The binder covers a mostly helical surface on a carrier domain-containing protein from Streptomyces. Exposed phenylalanines, a valine and a proline make much of this surface nonpolar, while a polar patch lies where a loop bearing an aspartate leads into a helix that begins with a serine. The design, a minibinder of 92 residues, lays its first and third helices across both regions.

Target sequence: MSETAQNTEDLVLEQFRTYSGNGGMTATDDFFTAGGDSFTAVHASTAISALTGLDLAPSLLFAHRTARALAARIDDALPPGGTTEGTG

Starting design: SLADEIKITKAIEGRLEIILILLKYLAGKITLSKKTIRALIKSARSIRKDIQEYIDKVKKEEGDEAKVKLYKKFARDVDRLIRMLKKALAAN

A model of the two together, with the target as the first chain:
């Protein structure tokens, strides 16, 4: 059981690595060019949704195609301070 | 143009949404009627067309080889999606 609460980026990267089949993927690698495809992206978003407790649409992986970018978006999705992306 | 970029963004997002629906159906988590599967096929075909038009535009206007390669990968994913939806329709 890993402590994933320490860093959203590490959580997302682990899922990106798992579902792309690319264990060497870095947080700045584009999921779709580093081994992922549209189907594995949906699996990854589903797993990340389950782990974070958020209802993440798979389209967020297209908008934020690196683990770093998606993690930043996830952190923003829960701000008390008013991001306008879905309220889910 | 901005309109073209919005159109392709919606197409790319739409492919992921249809894949999610199909994967949930195949996992037995939701049911789909034949009518709904046909509508998803129609949508996937429209998405495929939009992606191809965008690929052709990028090749002609920008020459951005990495972008062309990426969108061709998305187009192949949609081709696979259409095949899977047709198989699901036949089995439904």
């Amino acid at each position: 059981m890993s402590e994933t609460a320490q860093n959203t980026e590490d959580l997302v990267l682990e899922q990106f690595r798992t579902y792309s089949g690319n264990g060497g993927m870095t947080a700045t690698d584009d999921f779709f060019t580093a081994g992922g495809d549209s189907f594995t992206a949906v699996h990854a978003s589903t797993a990340i949704s389950a782990l974070t407790g958020l209802d993440l649409a798979p389209s967020l992986l297209f908008a934020h195609r690196t683990a770093r970018a998606l993690a930043a978006r996830i952190d923003d999705a829960l701000p008390p301070g008013g991001t306008t992306e879905g309220t889910g | 143009s901005l309109a073209d970029e919005i159109k392709i963004t919606k197409a790319i997002e739409g492919r992921l949404e249809i894949i999610l629906i199909l994967l949930k159906y195949l996992a037995g988590k939701i049911t789909l009627s034949k009518k709904t599967i046909r509508a998803l096929i129609k949508s996937a075909r429209s998405i495929r067309k939009d992606i191809q038009e965008y690929i052709d535009k990028v090749k002609k206007e920008e020459g951005d080889e990495a972008k062309v390669k990426l969108y061709k990968k998305f187009a192949r994913d949609v081709d696979r999606l259409i095949r899977m939806l047709k198989k699901a329709l036949a089995a439904n």

All structures and binding effects described here are computed, and none is measured. Each step makes one or more replacements in the binder and is compared with the running best, initially the starting design. Residues belong to the binder unless marked as the target's.

## Step 1: Positions 80 and 81

Predicted binding with Arg80Glu + Leu81Phe worsens sharply. In the running best, Arg80 on helix 3 rests against target Phe39, which Leu81 only grazes. The variant has no reliable modelled pose, so its contacts are unknown. Glutamate may be repelled by nearby target Asp37, or the new ring may crowd the interface, but the pair does not separate these possibilities.

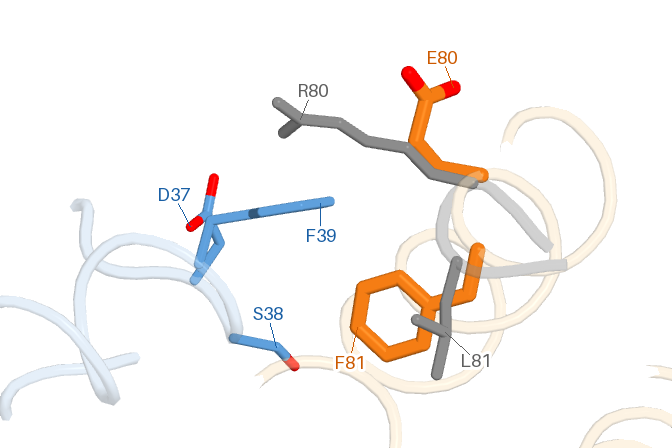
Arg80Glu + Leu81Phe near target Asp37, Ser38 and Phe39, with old side chains in gray, new ones in orange and target residues in blue. Throughout, dashed lines are the polar contacts of just the one model drawn; only those that persist from model to model count as bonds in the text.

## Step 2: Position 16

What the Leu16Phe variant does to predicted binding, relative to the running best, is essentially nothing. Leu16 on helix 1 sits against target Ser38, Val42 and Pro58. Phenylalanine keeps these partners and reaches target Ala41, Ser59 and Phe62, while Leu81 settles against target Phe39. The site appears to have room for a ring without rewarding the added contact, and leucine stays.

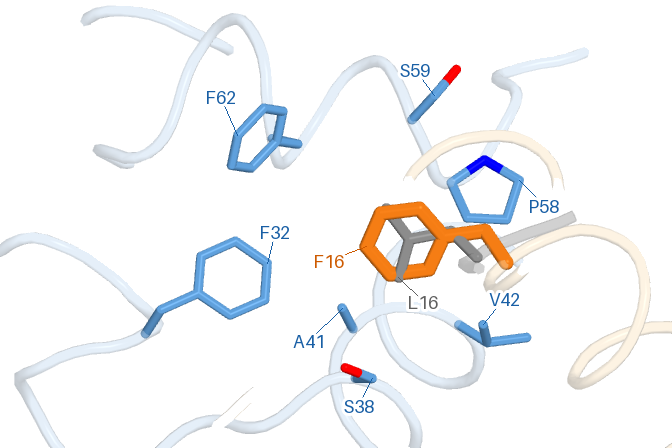
Leu16Phe among target Ser38, Ala41, Val42, Pro58, Ser59 and Phe62.

## Step 3: Positions 19 and 73

Here Ile19Met + Lys73Trp greatly lowers predicted binding. Ile19 on helix 1 fits against target Ser38, Phe39 and Val42. Lys73 on helix 3 lies along target Phe32 and Asp37 and hydrogen bonds to the backbone of target Gly36. The variant cannot be placed with confidence. Tryptophan removes a flexible, positive side chain beside an acidic residue, a plausible cost, although losing the branched isoleucine could also matter.

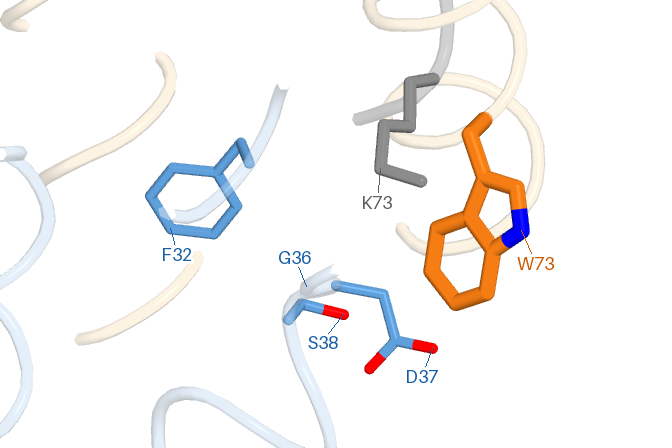
Lys73Trp beside target Phe32, Gly36, Asp37 and Ser38.

## Step 4: Positions 19 and 77

The pair under evaluation is Ile19Ala + Asp77Phe, and the result is predicted to be a far looser binder than the running best. Asp77 on helix 3 hydrogen bonds to both the backbone and the side chain of target Ser38. Phenylalanine can make neither bond, and alanine removes most of the nonpolar bulk at position 19. Either loss could explain why no dependable pose emerges.

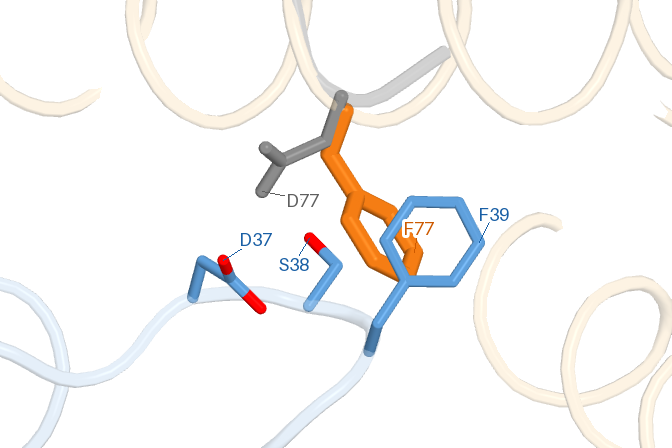
Asp77Phe, laid onto the earlier design's pose, near target Asp37, Ser38 and Phe39.

## Step 5: Position 77

Relative to the running best, Asp77Lys is predicted to bind much worse. Asp77 lies close to the like charge of target Asp37, so a positive residue might seem attractive, yet the variant finds no convincing pose. Lysine is long, and its side chain cannot accept hydrogen bonds. This single replacement suggests that fitting against target Ser38 matters more than complementing the neighboring charge.

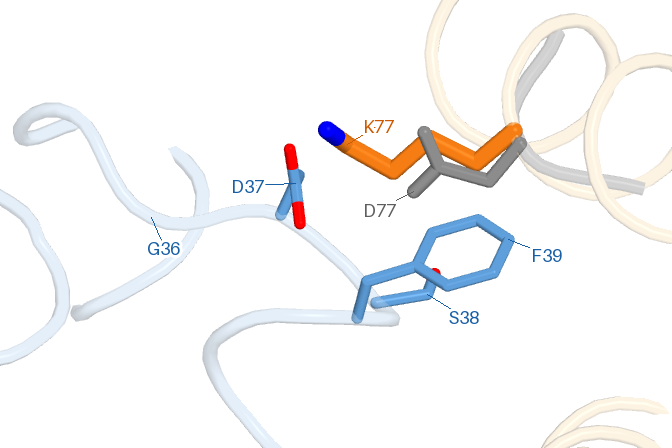
Asp77Lys, superimposed on the earlier design's pose, with target Gly36, Asp37, Ser38 and Phe39.

## Step 6: Positions 77 and 81

Following Asp77Tyr + Leu81Ile, the binder is expected to hold the target far less tightly. Again its placement is uncertain. Tyrosine has a hydroxyl, but probably carries it too far out to reproduce the bonds from Asp77 to target Ser38. Leu81 has only marginal contact with target Phe39, so position 77 is the likelier cause.

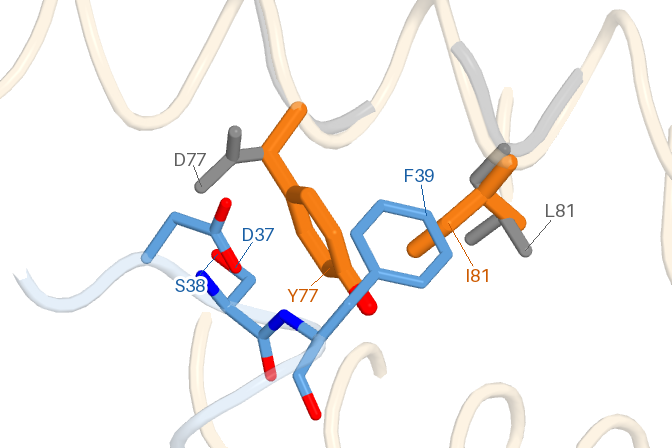
Asp77Tyr + Leu81Ile, laid onto the earlier design's pose, beside target Asp37, Ser38 and Phe39.

## Step 7: Positions 13 and 17

Computed binding with Glu13Tyr + Glu17Lys worsens. On helix 1, tyrosine keeps the contact that Glu13 makes with target Ser59 and adds target Phe62. Glu17 skims target Ala57, Pro58 and Ser59, whereas lysine has no lasting partner. These contacts do not readily explain the decline, though the pair does make the helix considerably more positive.

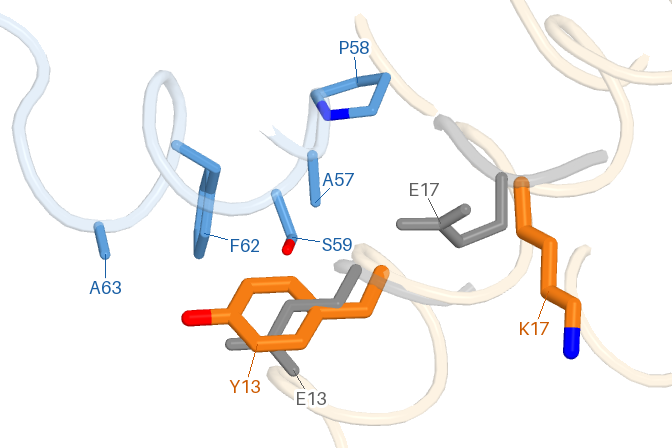
Glu13Tyr + Glu17Lys near target Ala57, Pro58, Ser59 and Phe62.

## Step 8: Position 70

What Leu70His does to predicted binding is reduce it severely. Leu70 on helix 3 lightly brushes target Phe32, Thr33 and Arg65, and histidine retains only the touch on Arg65. Nearby, Lys73 loses its hydrogen bond to target Gly36 and its contact with target Asp37. A residue with little direct contact may thus help to position a neighbor that has more.

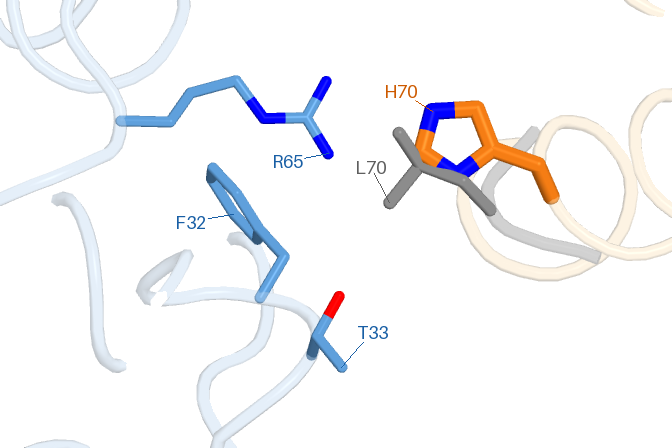
Leu70His with target Phe32, Thr33 and Arg65.

## Step 9: Positions 12 and 73

Here Ile12Met + Lys73Tyr lowers modelled binding by a wide margin. Ile12 on helix 1 leans on target Phe62, but the variant gives no trustworthy pose for comparison. As in step 3, an aromatic ring takes the place of the lysine that engages the target loop at Gly36 and Asp37. Suspicion falls on position 73, although neither step isolates it.

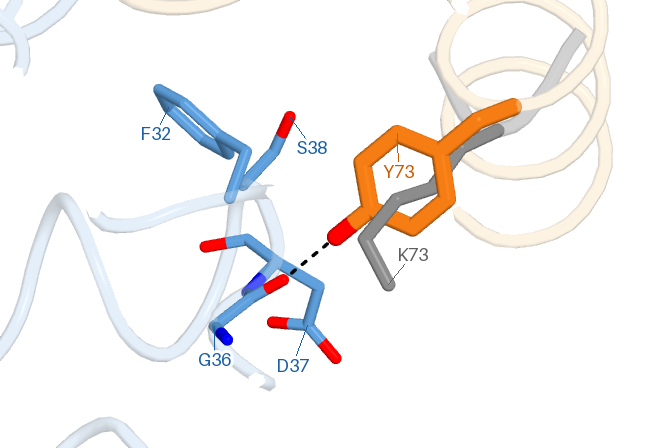
Lys73Tyr beside target Phe32, Gly36, Asp37 and Ser38.

## Step 10: Positions 12 and 41

The pair under evaluation is Ile12Met + Ile41Leu, and the result is predicted to be a far tighter binder than the running best. Met12 meets target Phe62, just as isoleucine does. Position 41 on helix 2 makes no persistent target contact with either side chain, so the contacts leave the gain unexplained. Flexible methionine may fit the aromatic ring better, or leucine may improve the binder's own packing. Both replacements are carried forward into the new running best, and the presence of Met12 here strengthens the case against Lys73Tyr in step 9.

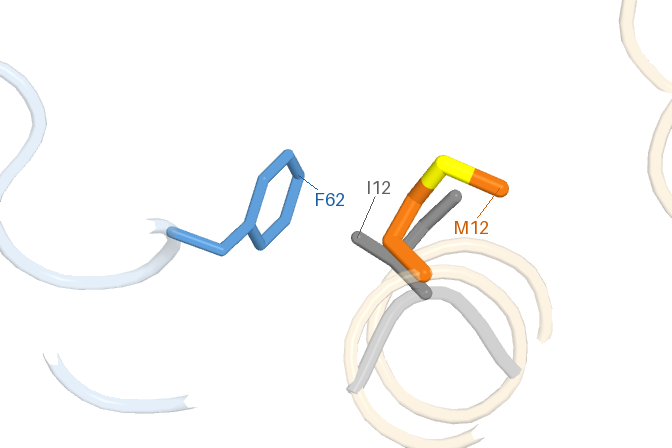
Ile12Met next to target Phe62.

## Step 11: Position 15

Relative to the running best, Arg15His is predicted to bind better. On helix 1, both side chains touch target Ser38 and hydrogen bond to it, so no new contact at this position accounts for the difference. Histidine has fewer rotatable bonds and may make the same interaction with less loss of freedom. It joins Met12 and Leu41 in the running best.

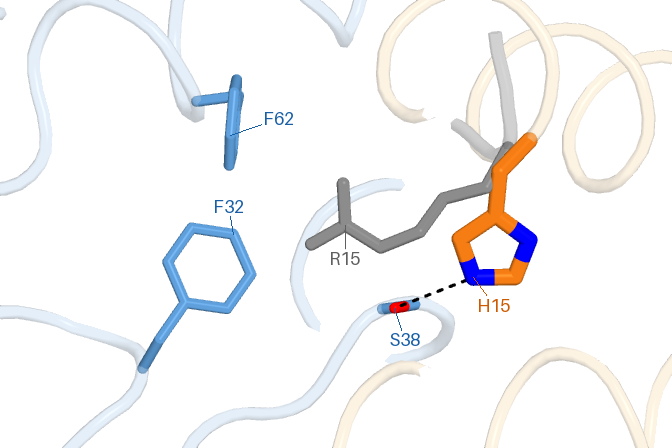
Arg15His with target Phe32, Ser38 and Phe62.

## Step 12: Positions 13 and 16

Following Glu13Asp + Leu16Met, the binder is expected to bind less tightly. Asp13 still meets target Ser59. Leu16, which in the running best also reaches target Phe62, gives way to a methionine that loses that ring and picks up target Phe32 and Ser59. Elsewhere, Tyr71 gains contact with target Phe62 and Arg80 forms a salt bridge with target Asp37, but Lys73 loses a hydrogen bond that the running best makes to the backbone of target Phe32. The rearrangement seems to cost more than it returns.

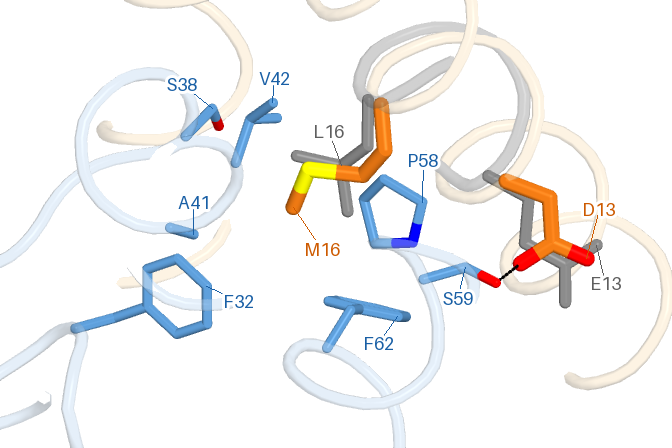
Glu13Asp + Leu16Met among target Phe32, Ser38, Val42, Pro58, Ser59 and Phe62.

## Step 13: Positions 70 and 81

Predicted binding with Leu70Phe + Leu81Ile worsens. Both leucines touch the target only lightly, whereas Phe70 presses against target Phe62 and Arg65, and Ile81 against target Phe39. The added contacts do not explain the loss. The bulkier ring, or isoleucine's weaker preference for a helix, might disturb the seating of helix 3.

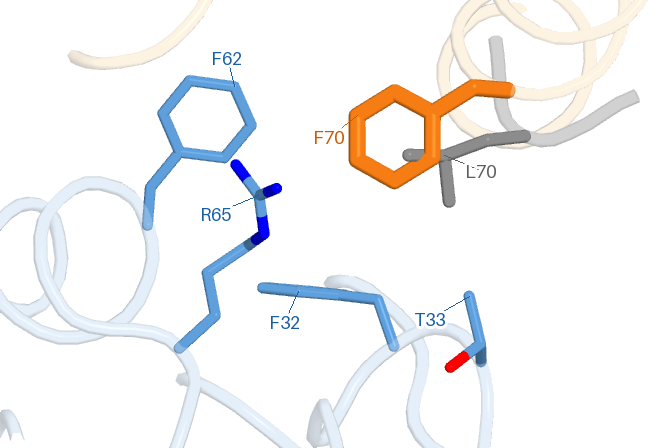
Leu70Phe near target Phe32, Thr33, Phe62 and Arg65.

## Step 14: Positions 12 and 16

What Met12Glu + Leu16Ile does to computed binding is reduce it greatly. Glu12 stays against target Phe62 and forms a salt bridge with target Arg65. Ile16 exchanges target Ser38 for Ser59, and His15 gains contact with target Phe62. An exposed salt bridge may not repay the cost of stripping water from a carboxylate beside a nonpolar ring, though the altered branching at position 16 could share the blame.

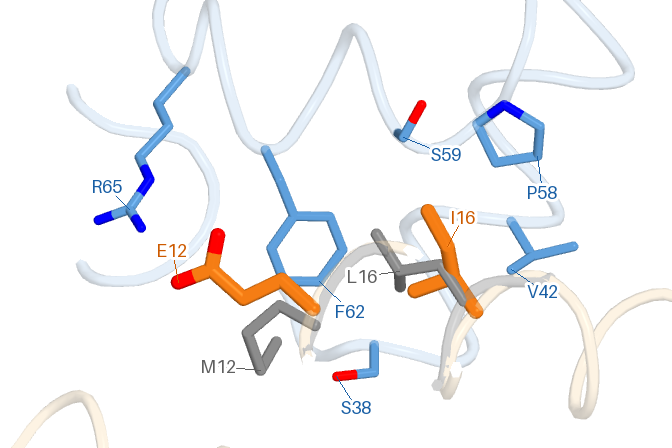
Met12Glu + Leu16Ile with target Ser38, Val42, Pro58, Ser59, Phe62 and Arg65.

## Step 15: Position 74

Here Phe74Lys lowers predicted binding steeply. Phe74 on helix 3 spans target Phe32 and Phe62. Lysine keeps only the first of these, and neighboring Lys73 loses contact with target Asp37. The likely cause is that a slender, charged chain cannot substitute for a broad ring in this aromatic cluster.

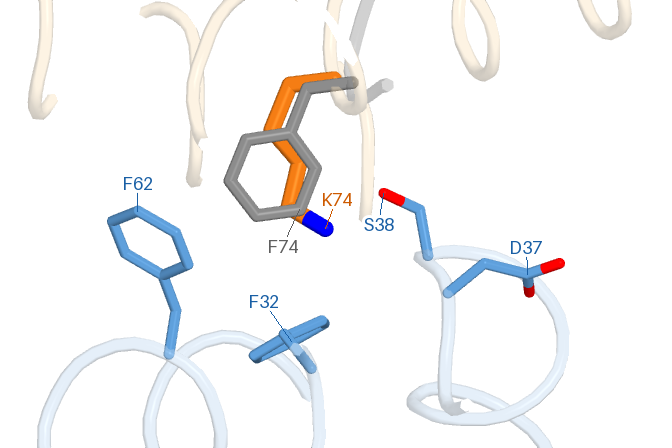
Phe74Lys among target Phe32, Asp37, Ser38 and Phe62.

## Step 16: Position 17

The replacement under evaluation is Glu17Phe, and the result is modelled as about as tight a binder as the running best. Glu17 just reaches target Pro58, and phenylalanine finds no stable partner. A hydrophobic group presumably adds little unless it is buried against something. Glutamate is retained.

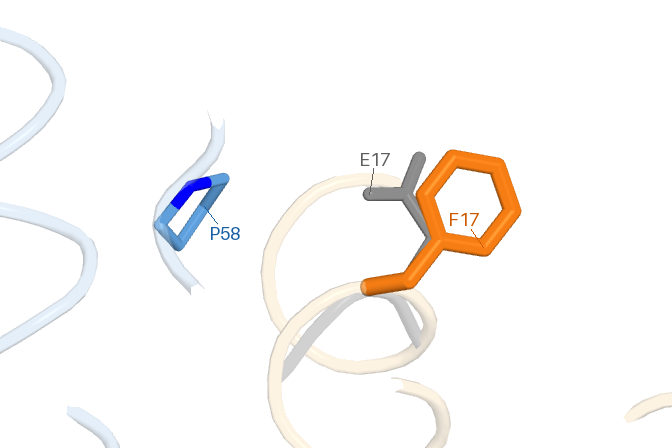
Glu17Phe near target Pro58.

## Step 17: Positions 77 and 81

Relative to the running best, Asp77Asn + Leu81Met is predicted to bind about the same. Asn77 preserves the hydrogen bonds to the backbone and side chain of target Ser38 and also lies against target Asp37 and Phe39. Met81, like leucine, only grazes target Phe39, while Leu70 gains firmer contact with target Phe32. Asparagine has nearly the shape of aspartate, which suggests that geometry counts for more here than negative charge. The pair is not carried forward.

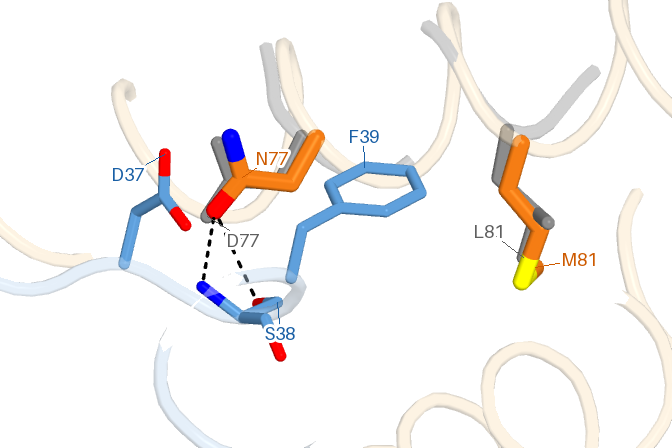
Asp77Asn + Leu81Met beside target Asp37, Ser38 and Phe39.

## Step 18: Position 17

Following Glu17Pro, the binder is expected to bind much less tightly. The position merely trades a faint touch on target Pro58 for one on Ser59. Along the helix, however, His15 shifts its packing from target Ser38 to Phe62, and Leu23 loses target His43. Proline lacks the backbone hydrogen bond donor that a helix needs, so it probably distorts helix 1 at a site where phenylalanine is tolerated.

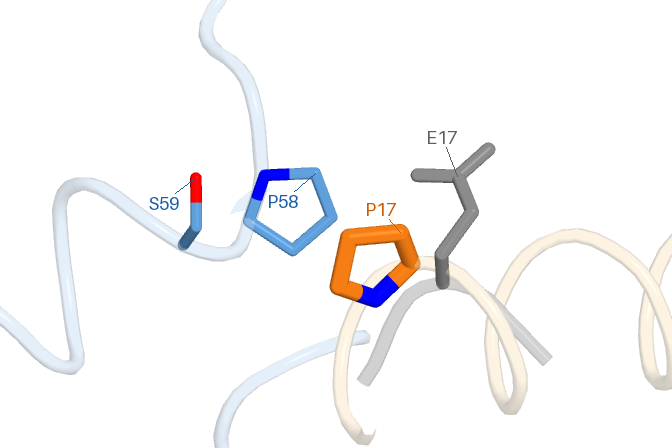
Glu17Pro near target Pro58 and Ser59.

## Step 19: Positions 70 and 77

Predicted binding with Leu70Val + Asp77Glu worsens greatly. Of leucine's light contacts, Val70 keeps only target Thr33. Glu77 maintains the hydrogen bonds to target Ser38 and adds contact with target Phe39, while remaining near the like charge of target Asp37. The longer side chain may hold those bonds under strain, or valine may supply too little of leucine's support.

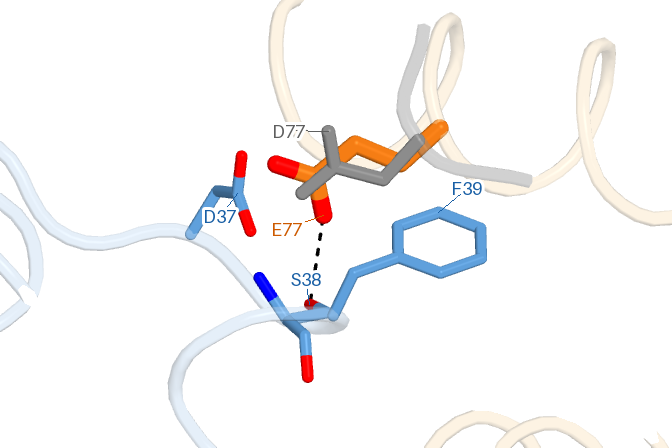
Asp77Glu with target Asp37, Ser38 and Phe39.

## What the target asks of a binder

The best design overall carries Ile12Met + Arg15His + Ile41Leu. It is predicted to bind far better than the starting design, and its interface is modelled with confidence.

Final design: SLADEIKITKAMEGHLEIILILLKYLAGKITLSKKTIRALLKSARSIRKDIQEYIDKVKKEEGDEAKVKLYKKFARDVDRLIRMLKKALAAN

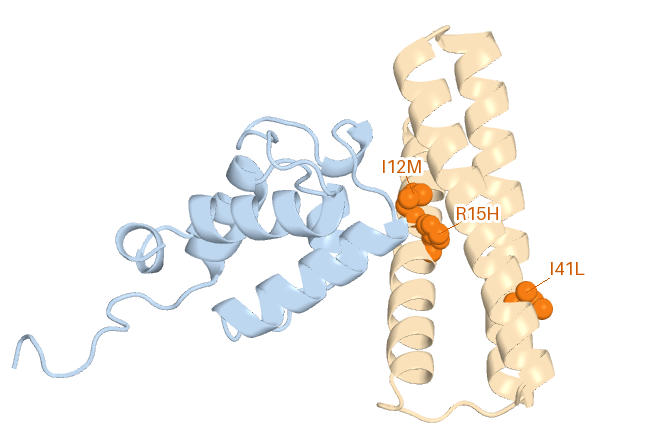
The whole final complex, with the target in pale blue, the binder in pale orange and the side chains of Met12, His15 and Leu41 as orange spheres.

On the nonpolar surface, the predictions favor hydrophobic side chains: Met12 against target Phe62, accompanied by Leu41 away from the interface, leucine or phenylalanine at position 16, and Phe74 across target Phe32 and Phe62. Ile19, Leu20 and Leu23 surround target Val42, while Arg80 and Met84 cover target Phe39, although none of these is tested alone.

At the polar patch, they favor compact hydrogen bonding partners for target Ser38, namely histidine at position 15 and aspartate at 77, where asparagine also appears acceptable. They also favor keeping Lys73 against the target backbone, with Leu70 beside it.

The predictions argue against lysine at 74 or 77, histidine at 70 and proline at 17. On the weaker evidence of paired replacements, they also disfavor aromatic rings at 73 or 77 and glutamate at 12 or 77. Extra contacts, even salt bridges, do not by themselves signal better predicted binding to this target.